The target is a virginiamycin B lyase family protein from Streptomyces.

Target sequence: MHRLAADSQPIYLARGPRCAMFFTELTGNRIGRIDADGRLREYDIPTPDSRPIAVAAGRRGHMWFTEEAGAAYAELDPDNGRITEHRTDVPGAKLAGLAFDCFGNLWVQYNQPGLIDRVSPDLTTSRYTLPTTAPVGHRIISGPDGSMWFSELAADNVGSITTGCPPPPRRLEPAV

Starting minibinder: MSNKVKITKHADYYLIEFNGNVFVFPSEVFLDVFEPDIEIESVKLYYDKEDNLRVLELEVTRPDGRKKTFRAYHVIPKPQ

Co-folded model of the target and the binder:
Amino acid sequence: MHRLAADSQPIYLARGPRCAMFFTELTGNRIGRIDADGRLREYDIPTPDSRPIAVAAGRRGHMWFTEEAGAAYAELDPDNGRITEHRTDVPGAKLAGLAFDCFGNLWVQYNQPGLIDRVSPDLTTSRYTLPTTAPVGHRIISGPDGSMWFSELAADNVGSITTGCPPPPRRLEPAV
Amino acid sequence: MSNKVKITKHADYYLIEFNGNVFVFPSEVFLDVFEPDIEIESVKLYYDKEDNLRVLELEVTRPDGRKKTFRAYHVIPKPQ
């Protein structure tokens, strides 16, 4: 059983290094961590009231997350607790989901405006302007075809963007 | 519409088959916007030249009889 501080409001879960589960605490303004032995650890986000939403594991064993209100994506080193924030240059932006593609690029979805940023490992950013002006982006994932797939809640849309990643060699039936 | 639409549900994805085409949707994003167990009335597949999109439009009838359109679009990237 895991206990959280009052007003934490956990939103997203992701597996991270050492078999730990990481989660965003929307109103608590923290990244939470539950180790394999059940221990709870929390990391304070430097920007106050940042409203963290999505979290995903990156290649160096770091956890990456979005700050909806902070208008940033950020990187947490879970071993030392250091959080490095990268603010978007889009005025009035709110961020939503994020996910990695097979090349290690980070795809950052905007709740508003209708944008998606692809961020290379060296932080070079390529911006995609979506046809939807008010999508209310919610979730972005790396899909089974190697493309990035995302949802737009207010628009009732699902979108995808080709990454250049090859699809998996094939889909396998579940081992039953 | 006379074309048959077949939806196949898996744990991690949905398949929509239409006119010999197979479209694969990750369950997480599909379920954010598409209601499960809803019947698809018609499907349109087209290219939106203005926005450079490949678009799949699904017209569905909700259990209460109201019609709704869902879109799945694929962005064909252009260099900025």
């Amino acid at each position: 059983m895991h206990r959280l501080a009052a007003d934490s409001q956990p939103i997203y879960l992701a597996r991270g290094p050492r078999c730990a589960m990481f989660f965003t605490e929307l109103t608590g303004n923290r990244i939470g961590r539950i180790d394999a032995d059940g221990r709870l650890r929390e990391y304070d986000i430097p920007t106050p009231d940042s409203r963290p939403i999505a979290v995903a594991a990156g290649r160096r064993g770091h956890m990456w997350f979005t700050e909806e209100a902070g208008a940033a994506y950020a990187e947490l080193d879970p071993d030392n607790g250091r959080i490095t924030e990268h603010r978007t240059d889009v005025p009035g932006a709110k961020l939503a989901g994020l996910a990695f593609d097979c090349f290690g690029n980070l795809w950052v979805q905007y709740n508003q405006p209708g944008l998606i940023d692809r961020v290379s490992p060296d932080l070079t950013t390529s911006r995609y302007t979506l046809p939807t002006t008010a999508p209310v982006g919610h979730r972005i994932i790396s899909g089974p075809d190697g493309s990035m797939w995302f949802s737009e809640l207010a628009a009732d849309n699902v979108g995808s963007i080709t990454t250049g990643c090859p699809p998996p060699p094939r889909r396998l039936e579940p081992a039953v | 519409m006379s074309n048959k639409v077949k939806i196949t549900k898996h744990a991690d994805y949905y398949l929509i088959e239409f006119n010999g085409n197979v479209f694969v949707f990750p369950s997480e994003v599909f379920l954010d916007v598409f209601e499960p167990d809803i019947e698809i009335e018609s499907v349109k597949l087209y290219y939106d030249k203005e926005d450079n999109l490949r678009v799949l439009e699904l017209e569905v009838t909700r259990p209460d009889g109201r019609k709704k359109t869902f879109r799945a679009y694929h962005v064909i990237p252009k260099p900025q």

All structures and outcomes here are computed predictions, not laboratory measurements.

## Variant 1

What follows from swapping the binder's leucine 15 to glutamine, valine 29 to alanine and leucine 53 to isoleucine? Leu15 has no stable target contact, helical Val29 nestles among target Arg139, Ile141, Trp149 and Phe150, and Leu53 meets target Pro131.

Prediction: The variant ranks far lower, with no reliable docking, so the start remains the working design. Alanine may underfill a largely hydrophobic patch, but no swap can be blamed alone.

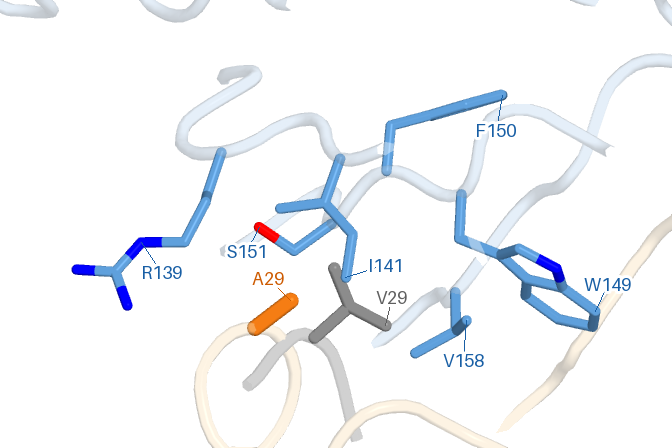
Valine 29 (gray) to alanine (orange), with target residues including Arg139, Ile141 and Trp149 in blue. Each close-up shows one of several predicted models, with close polar atoms joined by dashes; the discussion ignores those that don't recur across predictions.

## Variant 2

Binder Ile76 lies in a loop without lasting target contact. Does isoleucine 76 to leucine matter?

Prediction: The swap is helpful and joins the working design. Leu76 finds no steady partner either, though binder His74 now rests against target Ser160, suggesting an indirect effect.

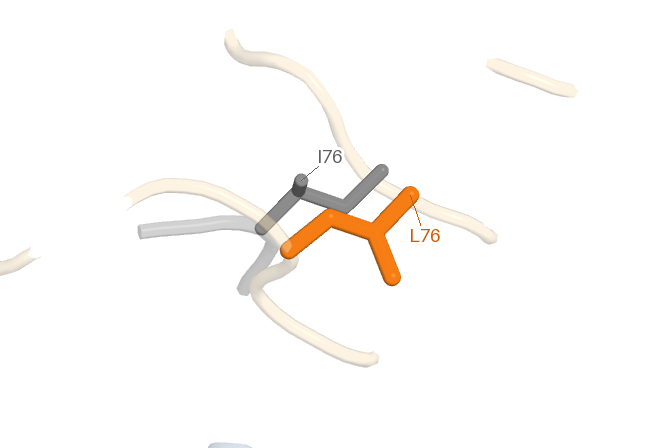
Isoleucine 76 to leucine, with no target residue near enough to draw.

## Variant 3

His74, on the binder's last strand, hydrogen-bonds to target Ser160 and Thr162 and touches Ile161. How does histidine 74 to glutamate fare?

Prediction: Predicted affinity decreases sharply, and histidine stays. The binder cannot be placed with confidence, perhaps because glutamate replaces those contacts poorly.

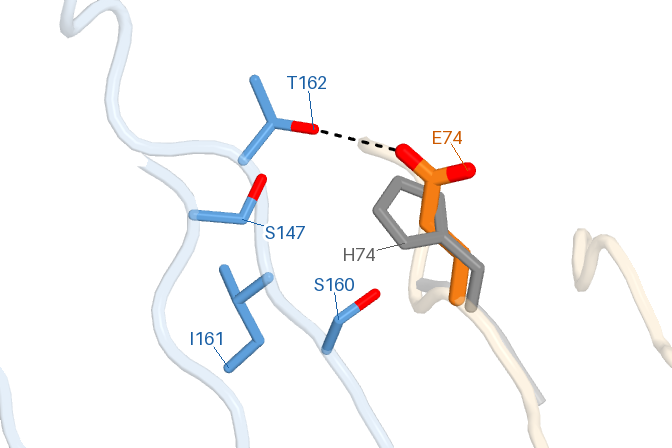
Histidine 74 to glutamate, near target Ser160, Ile161 and Thr162.

## Variant 4

Binder loop residue Pro77 currently has no consistent target partner. What does proline 77 to serine do?

Prediction: It ranks higher and is carried forward. Ser77 only grazes target Tyr128, but binder Pro79 gains contact with target Arg127. A more flexible backbone may let the tail settle.

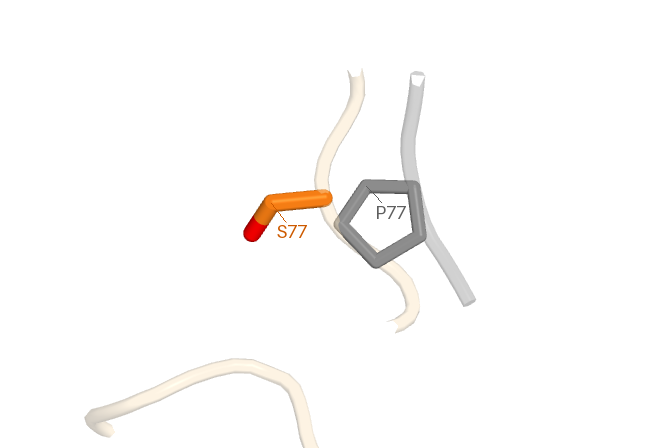
Proline 77 to serine, with no target residue within drawing range.

## Variant 5

Binder Val75 pairs its backbone with target Ser160 and leans on Ile161. Would valine 75 to isoleucine change anything?

Prediction: The ranking hardly moves, and valine stays. Isoleucine keeps both contacts, probably because it is also branched and suited to strands.

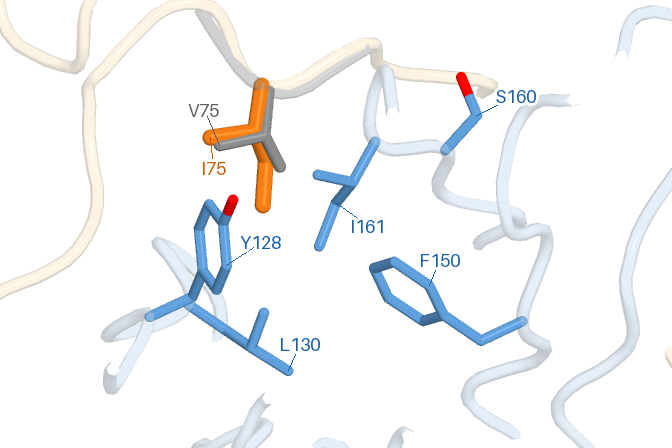
Valine 75 to isoleucine, near target Tyr128, Ser160 and Ile161.

## Variant 6

Binder His74 still hydrogen-bonds to target Ser160 and Thr162. With Ser77 now in the binder, what comes of histidine 74 to glutamate?

Prediction: The swap is strongly harmful and is dropped. Glu74 only brushes those two residues, so the lost bonds and packing plausibly matter in this background.

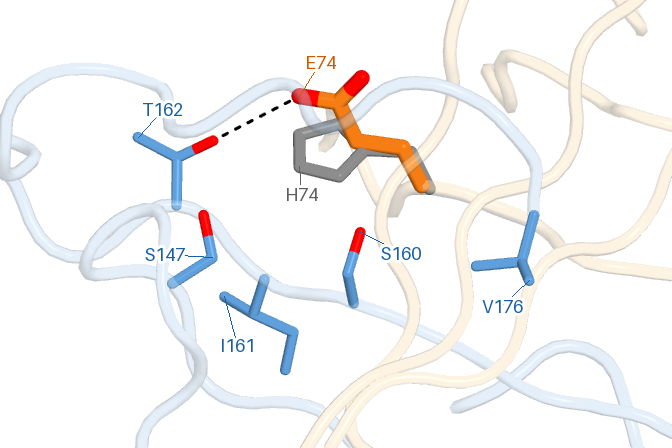
Histidine 74 to glutamate, beside target Ser147, Ser160 and Thr162.

## Variant 7

Binder strand residue Val24 lightly touches target Pro144 and Trp149. What about valine 24 to serine?

Prediction: It is harmless but not adopted. Ser24 skims target Trp149, while binder Val29 and Val33 leave target Val158 and Val33 meets target Leu153. A side chain this peripheral probably contributes little.

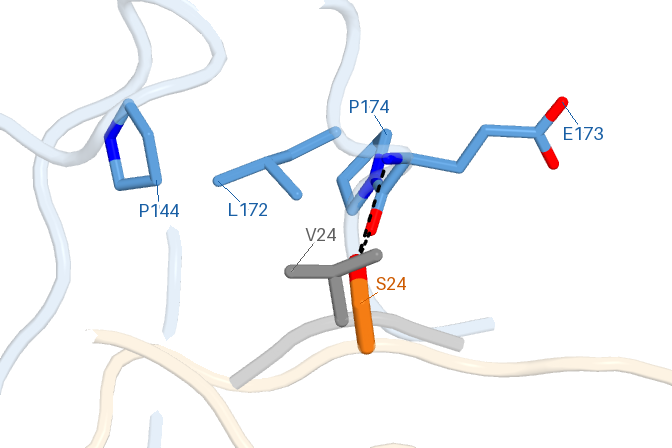
Valine 24 to serine, near target Pro144 and Leu172.

## Variant 8

On the same strand, binder Phe25 lies against target Trp149. How does phenylalanine 25 to tryptophan compare?

Prediction: It ranks far lower and is discarded. The binder shifts, with Trp25 meeting target Val158 instead. Despite new contacts from binder Asp12 and Tyr13, its Pro26 loses target Pro144 and its Val29 loses target Ile141 and Trp149. The larger ring may not fit.

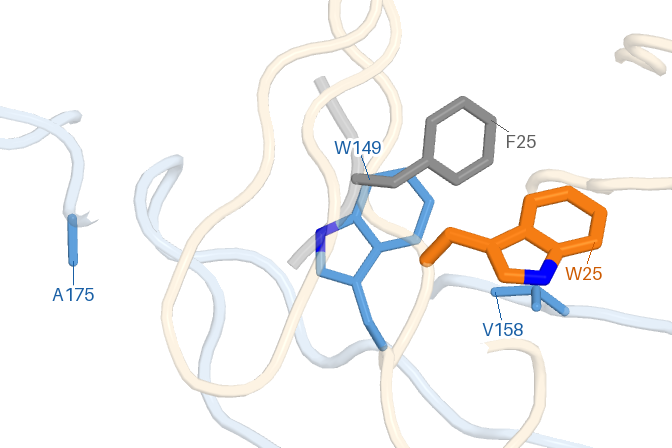
Phenylalanine 25 to tryptophan, near target Trp149 and Val158.

## Variant 9

What if the binder takes tyrosine 13 to phenylalanine, proline 26 to glutamate and leucine 53 to isoleucine? Tyr13 grazes target Arg170, Pro26 covers target Ile141, Pro144 and Trp149, and Leu53 touches target Pro131.

Prediction: Predicted affinity decreases steeply, and none is kept. Phe13 brushes target Pro144, Glu26 adds target Gly143 and Ile53 holds its contact, but binder Val29 loses target Ile141. A charge against hydrophobic surface may be costly, though that swap is not isolated.

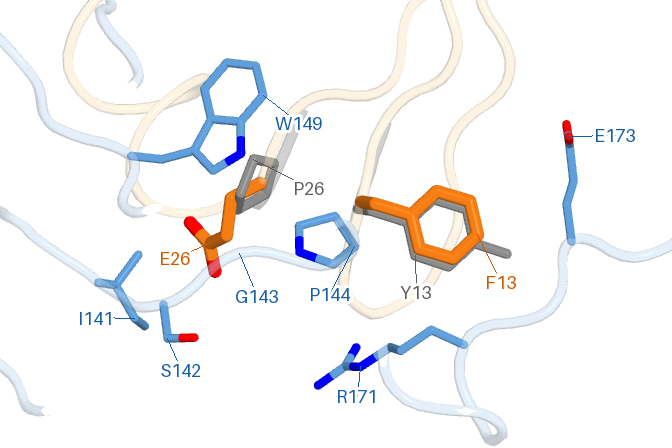
Proline 26 to glutamate and tyrosine 13 to phenylalanine, near target Ile141, Pro144 and Trp149.

## Variant 10

How do arginine 54 to methionine, arginine 71 to tyrosine and proline 79 to glycine affect the binder? Arg54 has no steady partner, Arg71 pairs its backbone with target Val158, and Pro79 rests on target Ser126, Arg127 and Tyr128.

Prediction: Together they are very harmful and are set aside. The binder shifts, with Met54 still unengaged, Tyr71 keeping the backbone bond and Gly79 hardly reaching the target. Lost proline packing is one possible cause.

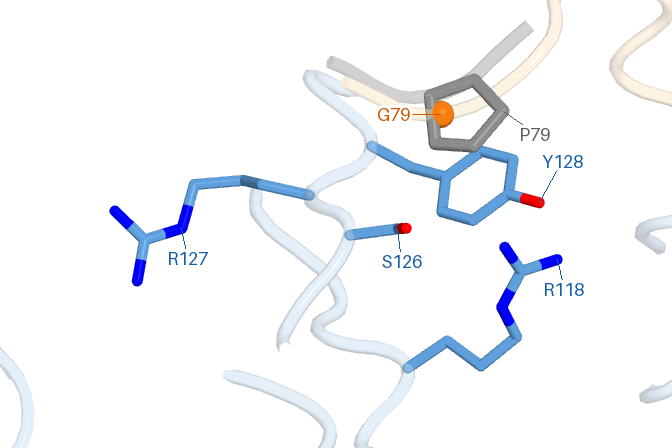
Proline 79 to glycine, near target Ser126, Arg127 and Tyr128.

## Variant 11

What does proline 79 to glutamate do alone, where the binder's tail meets target Ser126 through Tyr128?

Prediction: It ranks far lower, so proline remains. Glu79 forms a salt bridge with target Arg118, but binder His74 and Gln80 lose bonds to the backbone of target Ser160 and Arg127, respectively. The charge pair apparently cannot replace a well-seated tail.

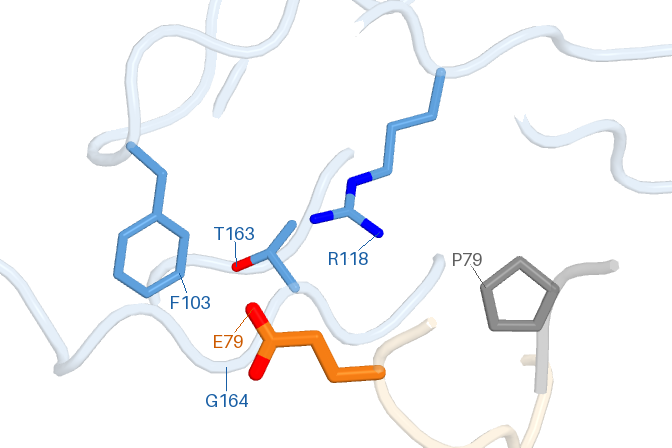
Proline 79 to glutamate near target Arg118, with the old binder overlaid on the new pose.

## Variant 12

Binder strand residue Leu53 sits against target Pro131. Does leucine 53 to valine make a difference?

Prediction: Predicted affinity is essentially unchanged, and leucine stays. Valine reaches the same proline, so a smaller hydrophobic group seems sufficient.

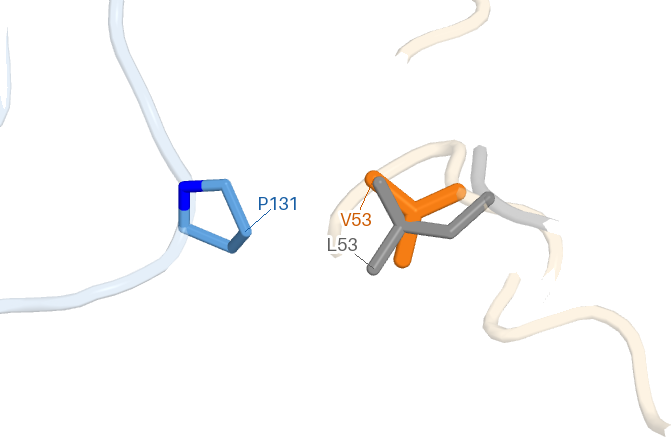
Leucine 53 to valine, beside target Pro131.

## Variant 13

Binder Pro79 still lies along target Ser126 through Tyr128. What results from proline 79 to threonine?

Prediction: The swap is markedly harmful and is left out. Thr79 hydrogen-bonds to the backbone of target Thr129, but binder Gln80 loses its bond to target Arg127. Binder Lys78 meets target Tyr128 and nears the similarly charged Arg118. Proline's ring may keep the tail aligned.

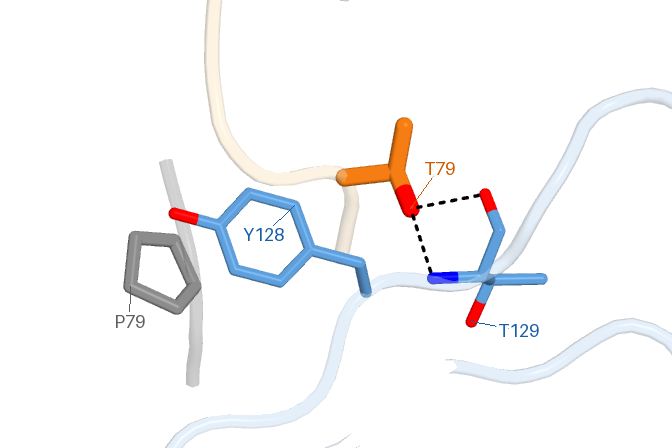
Proline 79 to threonine near target Tyr128 and Thr129, with the old binder overlaid on the new pose.

## Variant 14

What happens when the binder combines alanine 11 to proline, phenylalanine 25 to valine and histidine 74 to glutamate? Loop residue Ala11 has no regular target contact, Phe25 meets target Trp149, and His74 bonds to target Ser160 and Thr162.

Prediction: Predicted affinity increases, and all three enter the working design. Pro11 stays unengaged, Val25 keeps the Trp149 contact, and Glu74 only skims histidine's partners. Binder Tyr13 gains target Pro144, and the backbone of binder Val24 bonds to target Trp149. Since Glu74 alone is harmful, one or both companion swaps probably compensate, perhaps by seating the binder closer.

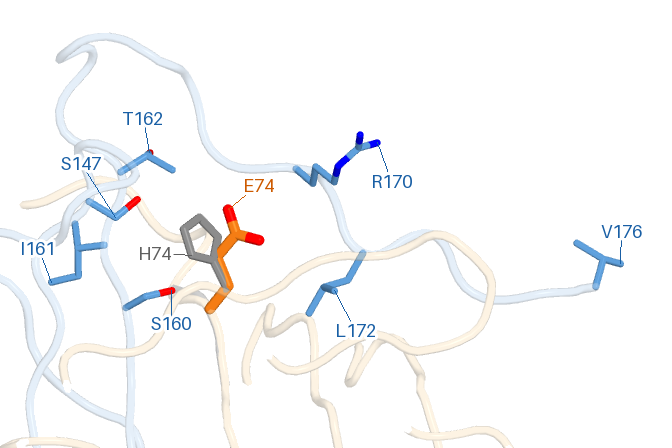
Histidine 74 to glutamate, with target Ser160, Thr162 and Arg170.

## Variant 15

Where do glutamate 28 to tryptophan, aspartate 32 to tryptophan and arginine 54 to glutamate leave the binder? On its helix, Glu28 touches target Arg139 and Ile141, while Asp32 salt-bridges to target Arg139 and hydrogen-bonds to Ser151. Binder Arg54 has no stable partner.

Prediction: The variant ranks far lower, lacks a dependable docked structure and is dropped. Replacing two acids with bulky rings beside a target arginine is a plausible cause, though the swaps are not separated.

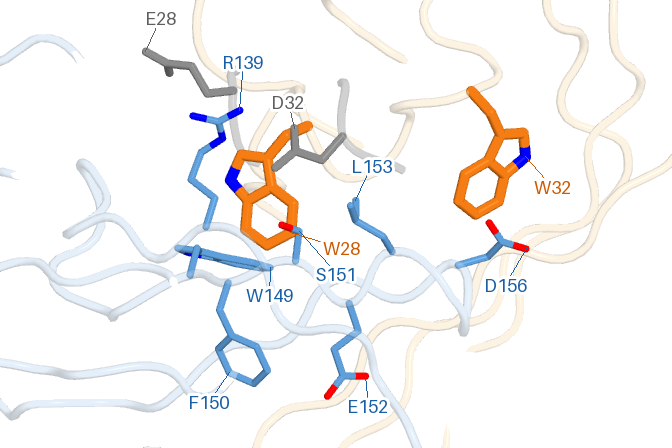
Glutamate 28 and aspartate 32 to tryptophan, overlaid on the earlier pose near target Arg139 and Ser151.

## Variant 16

How does the binder respond to proline 26 to aspartate, valine 33 to isoleucine and leucine 53 to phenylalanine? Pro26 contacts target Ile141, Pro144 and Trp149, helical Val33 meets target Asp156 through Val158, and Leu53 touches target Pro131.

Prediction: The combination is severely harmful and is not kept. No trustworthy placement emerges, so contacts cannot show whether added charge or bulk is responsible.

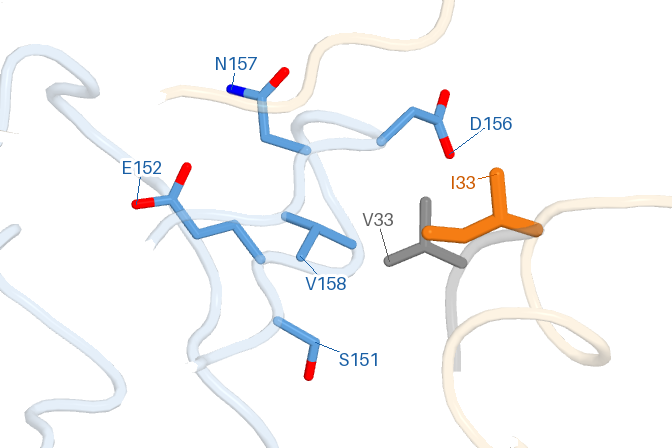
Valine 33 to isoleucine, near target Asp156, Asn157 and Val158.

## Variant 17

Binder Asp32 engages target Arg139, Ser151 and Leu153. What does aspartate 32 to glutamate bring?

Prediction: It is harmless, and aspartate stays. Glu32 keeps those partners and adds a hydrogen bond to target His138 without clear gain, suggesting either acid serves.

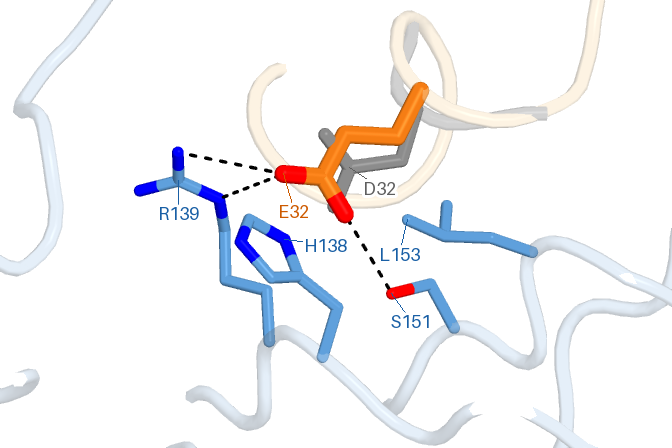
Aspartate 32 to glutamate, with target His138, Arg139, Ser151 and Leu153.

## What the target wants

Variant 14 is the best design, ranking far above the start. It carries alanine 11 to proline, phenylalanine 25 to valine, histidine 74 to glutamate, isoleucine 76 to leucine and proline 77 to serine.

Final sequence: MSNKVKITKHPDYYLIEFNGNVFVVPSEVFLDVFEPDIEIESVKLYYDKEDNLRVLELEVTRPDGRKKTFRAYEVLSKPQ

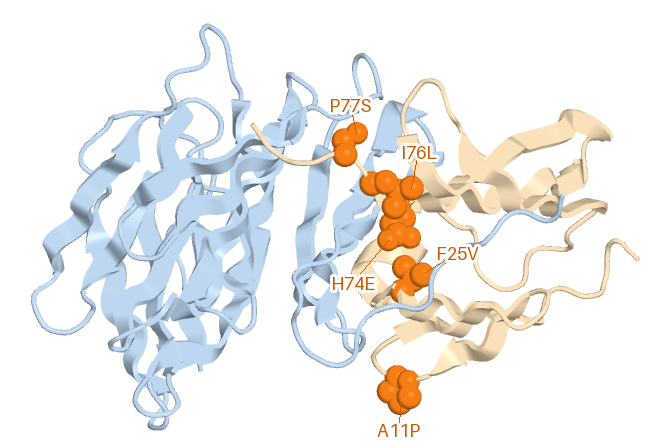
The final complex, with the target pale blue, the binder pale orange and changed side chains as orange spheres.

The predictions favor a binder strand whose Arg71, Tyr73 and Val75 pair with the target backbone at Asp156, Val158 and Ser160, with Tyr73 also bonding to target Glu152. Compact nonpolar residues at binder positions 25, 26 and 29 cover the patch around target Trp149. An acid at binder position 32 suits target Arg139, and leucine or valine at 53 suits target Pro131. In the binder's tail, they favor Leu76, Ser77 and a retained Pro79.

They disfavor tryptophan at binder position 25, replacing Pro79, and introducing Glu74 by itself. Acids at 26, alanine at 29 and tryptophans at 28 and 32 also look risky, although that evidence comes only from combined swaps.